Single changes to a minibinder against ImmR

The target was the HTH-type transcriptional regulator ImmR.

Target sequence: MNLSNFLKEARKKEHLTQEEFAKKINITRGTLSHLERGRPPSLETSKKLEEYFKSPISSIIGDDKIKHLSSLETTNMLIDLLINNGEIAEDYISDYAKKSIWDNIQIEIALKLKQKKR

Starting binder sequence: SKERNKAIEKTVKELLKYVEKNLKVVGEEVKQKLEKILETAKKGKKVSLKAVVDVAQKLHKTVVEKDEFLSKEDKTKIGELAKELMKAMLQ

The predicted pose of the binder on its target:
Amino acid sequence: MNLSNFLKEARKKEHLTQEEFAKKINITRGTLSHLERGRPPSLETSKKLEEYFKSPISSIIGDDKIKHLSSLETTNMLIDLLINNGEIAEDYISDYAKKSIWDNIQIEIALKLKQKKR
Amino acid sequence: SKERNKAIEKTVKELLKYVEKNLKVVGEEVKQKLEKILETAKKGKKVSLKAVVDVAQKLHKTVVEKDEFLSKEDKTKIGELAKELMKAMLQ
Repeated sequence: MNLSNFLKEARKKEHLTQEEFAKKINITRGTLSHLERGRPPSLETSKKLEEYFKSPISSIIGDDKIKHLSSLETTNMLIDLLINNGEIAEDYISDYAKKSIWDNIQIEIALKLKQKKR
Repeated sequence: SKERNKAIEKTVKELLKYVEKNLKVVGEEVKQKLEKILETAKKGKKVSLKAVVDVAQKLHKTVVEKDEFLSKEDKTKIGELAKELMKAMLQ
């Protein structure tokens, strides 16, 4: 999840308007609107976000990125390994590669099902 | 490569600490596979892709399916180190 989506979800979780949430962060509503549309924050705005969330911006974006990427990053690494080792090519996918990718996807499906039950 | 084997060795040594702490949950088979990978890396021999993928997937499966038997810290470390082991194979 990028910063834009992180801010939208944090605001909606508290049931706040952009105006109310911007006031809590100590930025203007216009600034929050730009951030929620994907514009990167200035240095001053980054410091105010870090102060409000009590975390560095790299951790805020990194934490969301780590959650999202941990469900995809392992699959991407596996595909890269399979390509590098000749198990996948432009017109060829070995039976081993197919099974390995499917097994990895089944693990990710199991994780997502457990997260939904909570 | 020499750099790849050093990364594998470092990662497997650390991973074995958490596997041994949680052996009843992770299982002896996984421990033995990690020990074989470690010995191969120590000898400077080529570590098998299939061996690494197999053990990494088994560890990830354990973390997901038996999470209630693992502490939050150990679950996180096992998952991160399994990922680092796969990443070492990309070097």

All structures and all effects on binding described here were predicted by computation, and none was checked by measurement.

Candidate 1. When introduced into the starting binder, V64F was predicted to impair binding. V64, in binder helix 3, had nestled against target I107, A110 and L111 and made a backbone hydrogen bond to target K114. With phenylalanine there, the complex could not be modelled reliably. A likely reading was that this nonpolar patch had room for a compact side chain but not for an aromatic ring. The starting design remained the baseline.

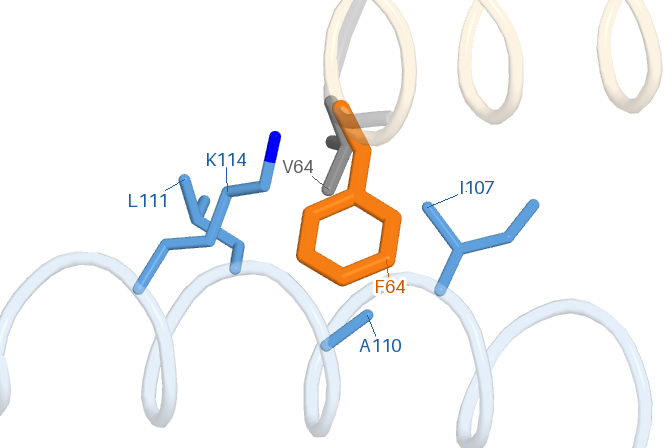
V64F beside target I107, A110, L111 and K114, with the old side chain in gray, the new one in orange and target residues in blue. Dashes in these pictures mark polar contacts in a single prediction; the discussion ignores those that don't recur across predictions.

Candidate 2. Relative to the baseline, L90D made the predicted interaction neither stronger nor weaker. L90, near the end of binder helix 4, had rested against target D80 and L81. The aspartate still touched L81 and formed a hydrogen bond to target N84, with the binder sitting differently on the target. The polar contact may have made up for the smaller nonpolar surface. The change was not kept.

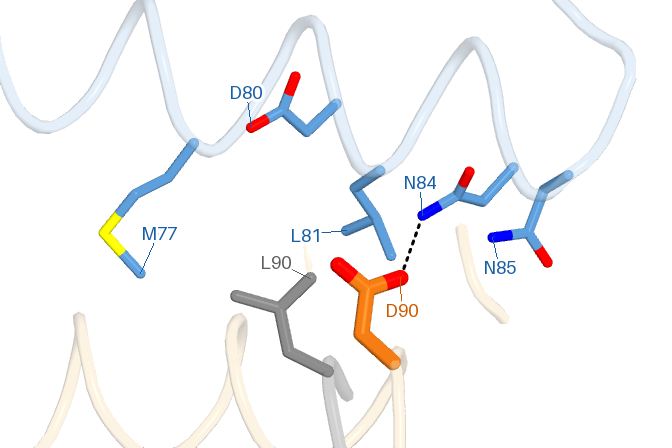
L90D with target M77, D80, L81, N84 and N85.

Candidate 3. Adding H60A to the binder was expected to leave binding much as it was. The histidine in helix 3 had lain against target I107, and alanine preserved that contact, although the binder moved and its V64 lost touch with I107. The imidazole ring therefore seemed dispensable in this design. The baseline retained H60.

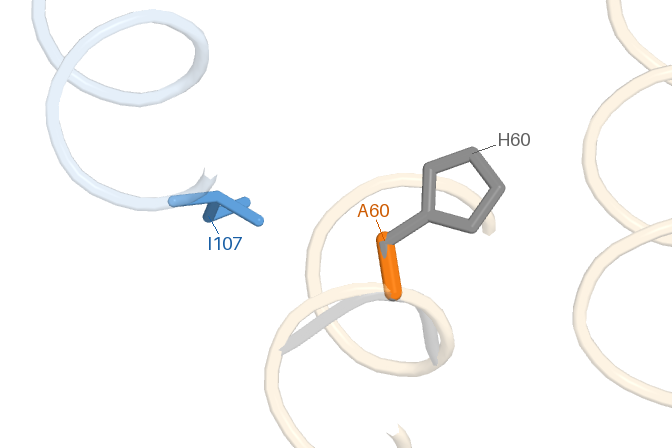
H60A next to target I107.

Candidate 4. For L49K, predicted affinity declined from the baseline. L49, in binder helix 3, had leaned on target L81 and N85, and the lysine variant gave no dependable bound arrangement. Replacing a branched hydrocarbon with a flexible, charged side chain probably spoiled the leucine-to-leucine packing, since an amino group is costly to remove from water without an acidic partner. L49 stayed.

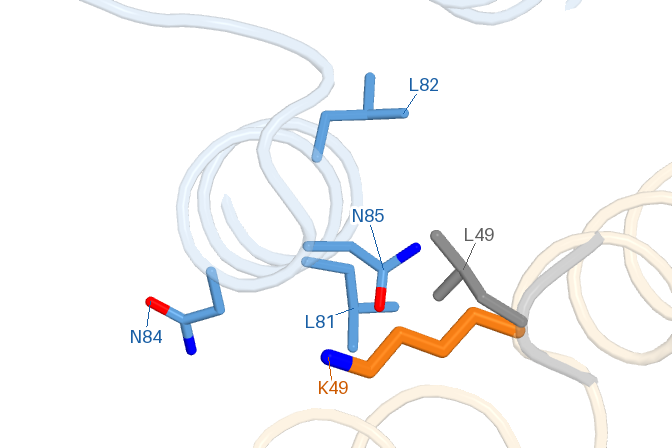
L49K with target L81, L82, N84 and N85.

Candidate 5. Once introduced, E65S had no appreciable effect on computed binding. Binder E65, in helix 3, had made a backbone hydrogen bond to target K114, whereas the serine only grazed K114 in a shifted complex. The glutamate had formed no salt bridge there, which may explain why its charge could be removed at little cost. The change was set aside.

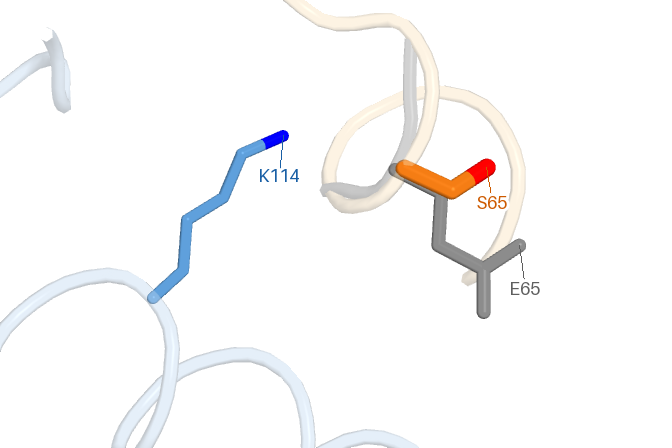
E65S beside target K114.

Candidate 6. Compared with the baseline, H60F left the modelled interaction about equally strong. Phenylalanine maintained the histidine's contact with target I107 and also reached target T74, while binder K83 picked up a contact with target E73. The added packing brought no clear benefit. With alanine, histidine and phenylalanine performing alike, position 60 appeared tolerant of both size and polarity. The baseline was unchanged.

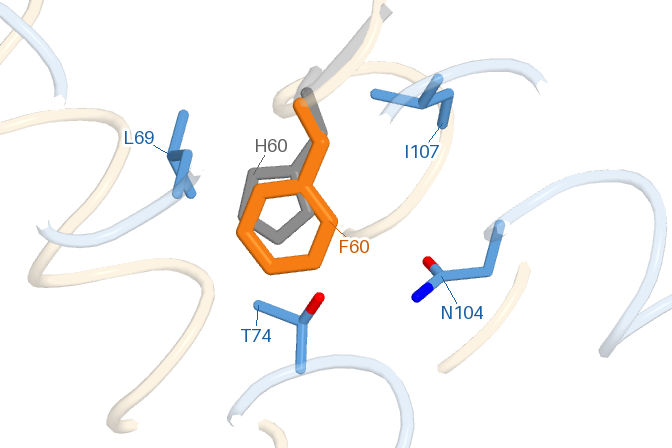
H60F among target L69, T74, N104 and I107.

Candidate 7. With K87S added, binding was expected to be essentially no different. K87, in binder helix 4, had only brushed target M77, and the serine settled more closely against it. Neither polar side chain offers much to a methionine, so the exchange plausibly gained and lost little. It was not carried forward.

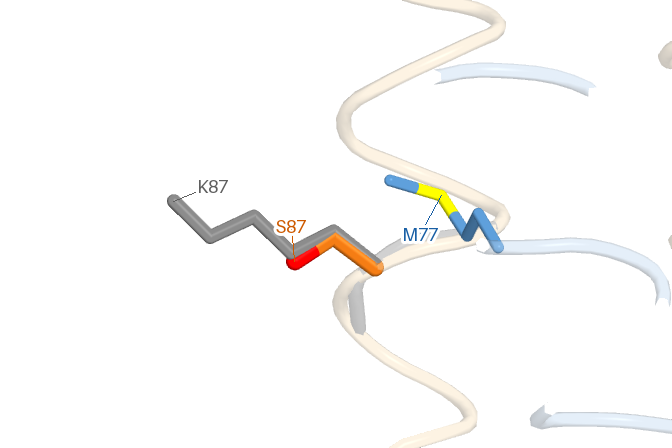
K87S next to target M77.

Candidate 8. For D67H, predicted affinity improved over the baseline. D67, late in binder helix 3, had formed salt bridges with target K114 and R118. Histidine gave these up and lay against I66 in a target loop, and the binder repositioned. Binder Q57 gained a hydrogen bond to target N104, binder H60 met target S71, and binder F69 met target L43. Target K114 meanwhile lost its backbone hydrogen bond with binder V64 and its salt bridge with binder E68. The gain may have come from the new overall seating more than from the histidine itself. D67H was adopted into the baseline.

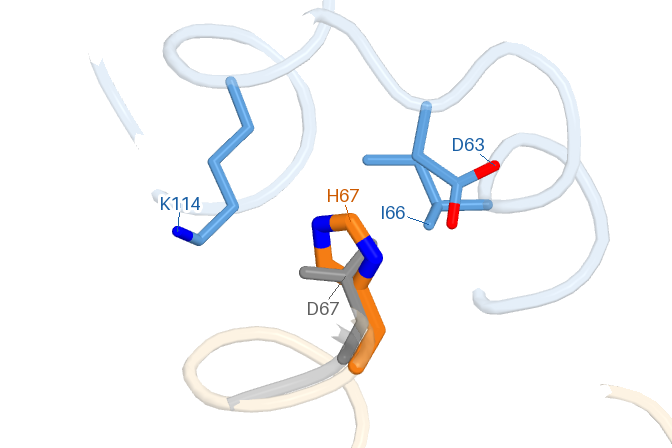
D67H with target D63, I66 and K114.

Candidate 9. When introduced into this new baseline, K50I was predicted to impair binding severely. K50, in binder helix 3, had lain against target Y96, and no trustworthy complex emerged with isoleucine. Lysine can stretch its methylene chain along an aromatic ring while leaving its charge in water. The shorter, β-branched isoleucine perhaps could not reproduce that fit, though this contact alone hardly explained so large a loss. K50 was retained.

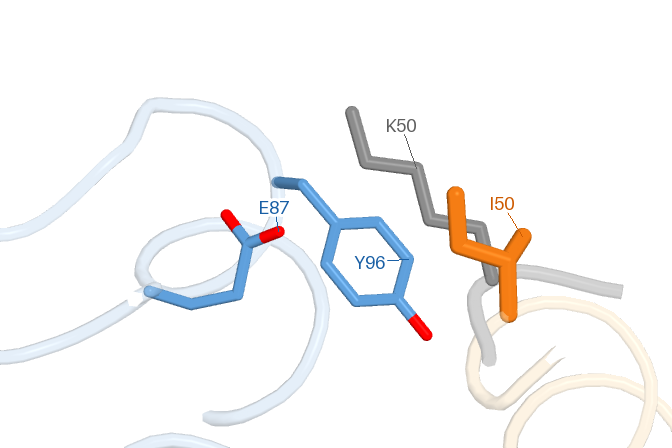
K50I with target E87 and Y96.

Candidate 10. Relative to the baseline, K83I made the computed interaction far weaker. In binder helix 4, K83 had formed a salt bridge with target E73 and packed against target T74. The isoleucine variant could not be placed on the target with confidence. Lysine supplied both reach and a positive charge opposite the glutamate, and losing them was the probable cause. The change was rejected.

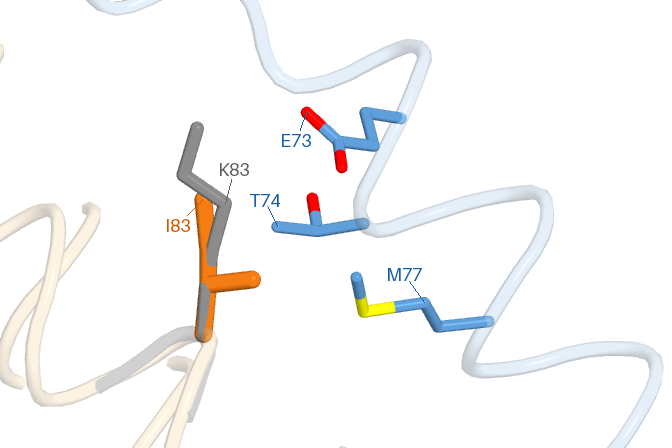
K83I with target E73, T74 and M77.

Candidate 11. Adding K24E was expected to make no real difference to binding. K24, in a binder loop, had made only glancing contact with target L43, and the glutamate had no persistent partner. Tolerance of a full charge reversal suggested that this position lay outside the working interface. The baseline kept K24.

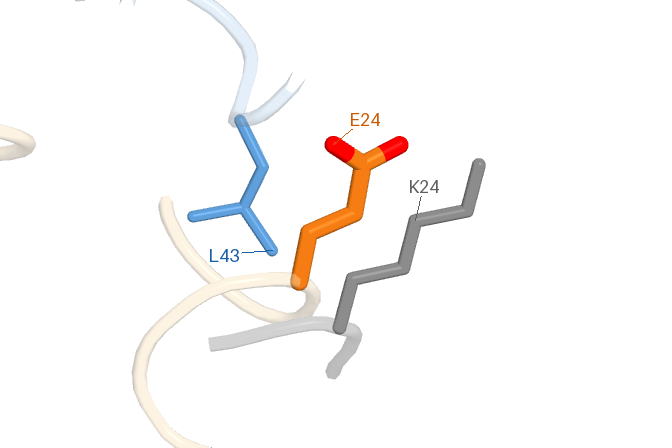
K24E near target L43.

Candidate 12. For F69K, predicted affinity showed no clear departure from the baseline. F69, at the end of binder helix 3, had touched target L43 and S46, while lysine made no lasting contact. Elsewhere, binder V64 gained packing against target K114, binder T76 hydrogen-bonded to target H68, and target M77 exchanged its contact with binder M86 for one with binder K83. Either the ring had contributed little or these adjustments compensated for it. The change was not kept.

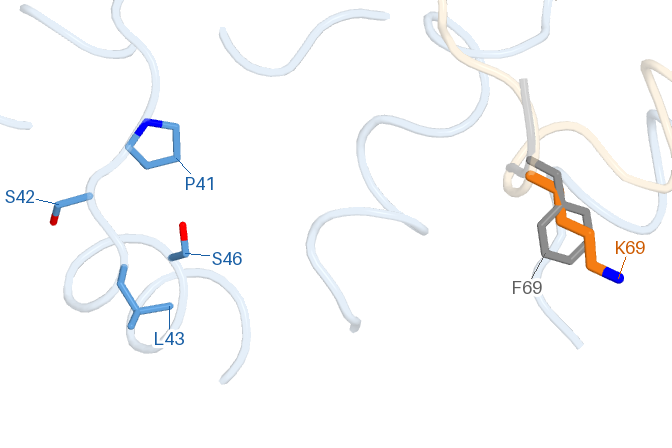
F69K with target P41, S42, L43 and S46.

Candidate 13. Placed in this binder, V63F greatly impaired predicted binding. V63, in helix 3, had sat against L69 in a target loop, and the variant yielded no reliable binding geometry. Both side chains are hydrophobic, so size and shape were the likelier problem: the ring may have crowded the target loop or the binder's own helices. As at neighbouring position 64, valine was retained.

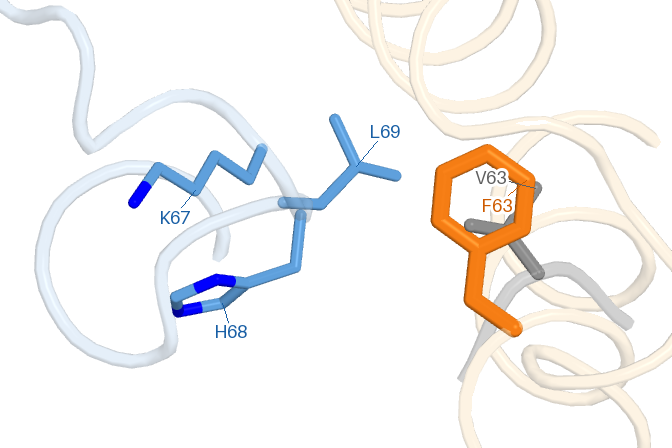
V63F beside target K67, H68 and L69.

Candidate 14. Against the baseline, K75V made the modelled interaction far stronger. K75, in binder helix 4, had no consistent target partner in that baseline, whereas valine lightly touched target K65, I66 and L69. Around it, binder H67 and L70 gained backbone hydrogen bonds to target K65, and binder T76 gained a hydrogen bond to target H68. Binder V64 and M86 lost their packing with target I107 and L81, respectively, and binder E65 lost its backbone hydrogen bond to target K114. The valine's own contacts seemed too light to account for the gain. More plausibly, replacing a long, positive side chain with a small, nonpolar one let this lysine-bearing target loop settle against the binder. K75V joined D67H in the baseline.

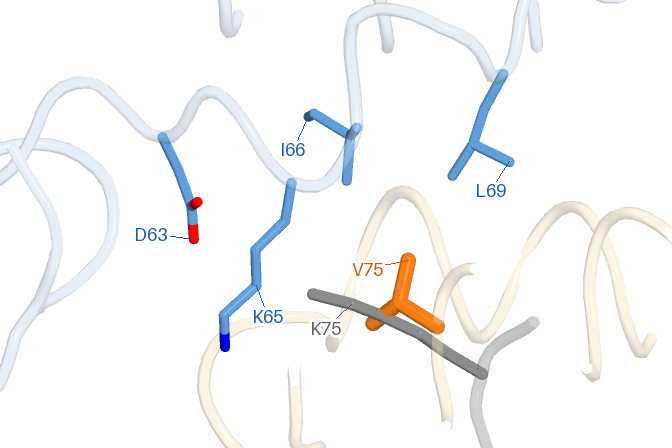
K75V with target D63, K65, I66 and L69.

Candidate 15. Adding L90F was expected to make binding neither tighter nor weaker. Binder L90 now lay against target M77 and L81. Phenylalanine kept those contacts and extended to target D80, and binder E65 recovered its backbone hydrogen bond to target K114. Together with the earlier aspartate result, this suggested that the helix end was exposed enough to accept very different side chains. L90 remained.

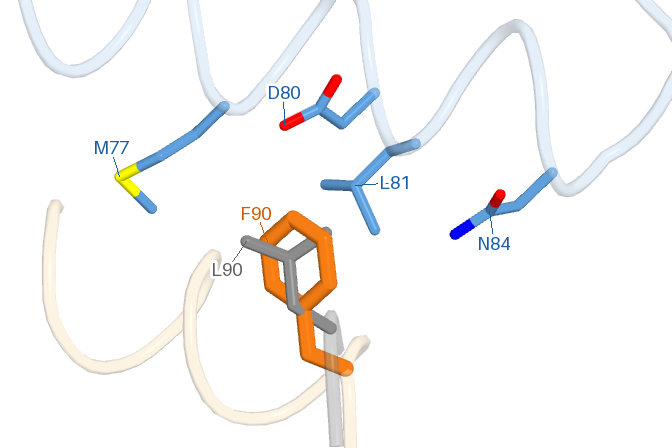
L90F with target M77, D80, L81 and N84.

Candidate 16. For H67D, predicted affinity rose above the baseline. Binder H67 had touched target I66 and made a backbone hydrogen bond to target K65. The restored aspartate preserved these, added packing against K65 and re-formed the salt bridges with target K114 and R118. Target K114 also regained backbone hydrogen bonds with binder V64 and E65 and a salt bridge with binder E68. Binder E68 lost contact with target I57, and binder T76 lost its hydrogen bond to target H68. Histidine had thus been preferred alongside binder K75, and aspartate alongside V75. One interpretation was that with K75, which had sat near the like-charged target R118 in the starting design, position 67 could engage either the loop or the basic residues, while V75 allowed aspartate to do both. H67D was kept.

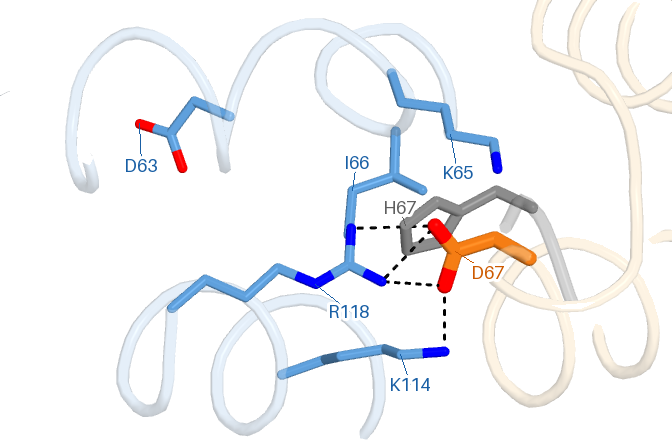
H67D with target D63, K65, I66, K114 and R118.

The best design overall was candidate 16. Because position 67 had returned to aspartate, it differed from the start by K75V alone. It was predicted to bind far better than the starting binder, and its interface was modelled with confidence.

Final binder sequence: SKERNKAIEKTVKELLKYVEKNLKVVGEEVKQKLEKILETAKKGKKVSLKAVVDVAQKLHKTVVEKDEFLSKEDVTKIGELAKELMKAMLQ

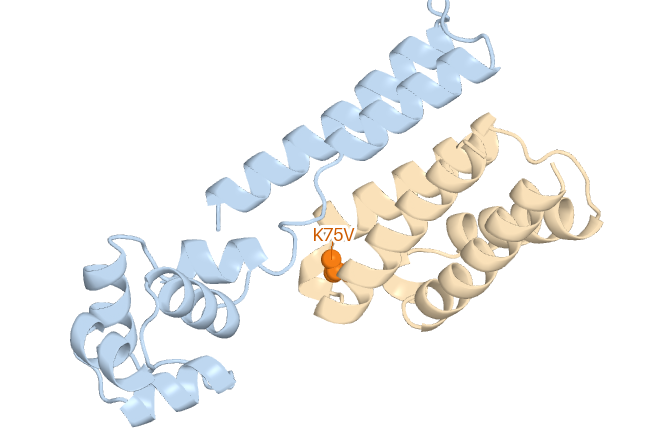
The whole final complex, with the target in pale blue, the binder in pale orange and the side chain changed by K75V as orange spheres.

Overall, the predictions favored a binder that laid helices 3 and 4 across the target's nonpolar helical surface and also engaged the target loop running from K65 to S71. A small, uncharged side chain at binder position 75 mattered most among the gains, with valine ending up against target K65 and L69. With that valine present, aspartate was preferred at binder position 67, facing target K114 and R118. Since this preference reversed with lysine at 75, the two positions were best judged together.

The predictions also favored aliphatic side chains at binder L49, V63 and V64, which met target L81, L69 and the A110/L111 patch, respectively. Lysine was favored at binder position 50, against target Y96, and at 83, opposite target E73. Binder V53 and M86 against target L78, and binder Q57 hydrogen-bonded to target S100 and N104, were part of the interface but were never varied. Binder positions 24, 60, 65, 69, 87 and 90 tolerated the changes tried without benefit. The changes to avoid were a bulky ring at 63 or 64, a positive charge at 49 or 75, and isoleucine in place of the lysines at 50 and 83.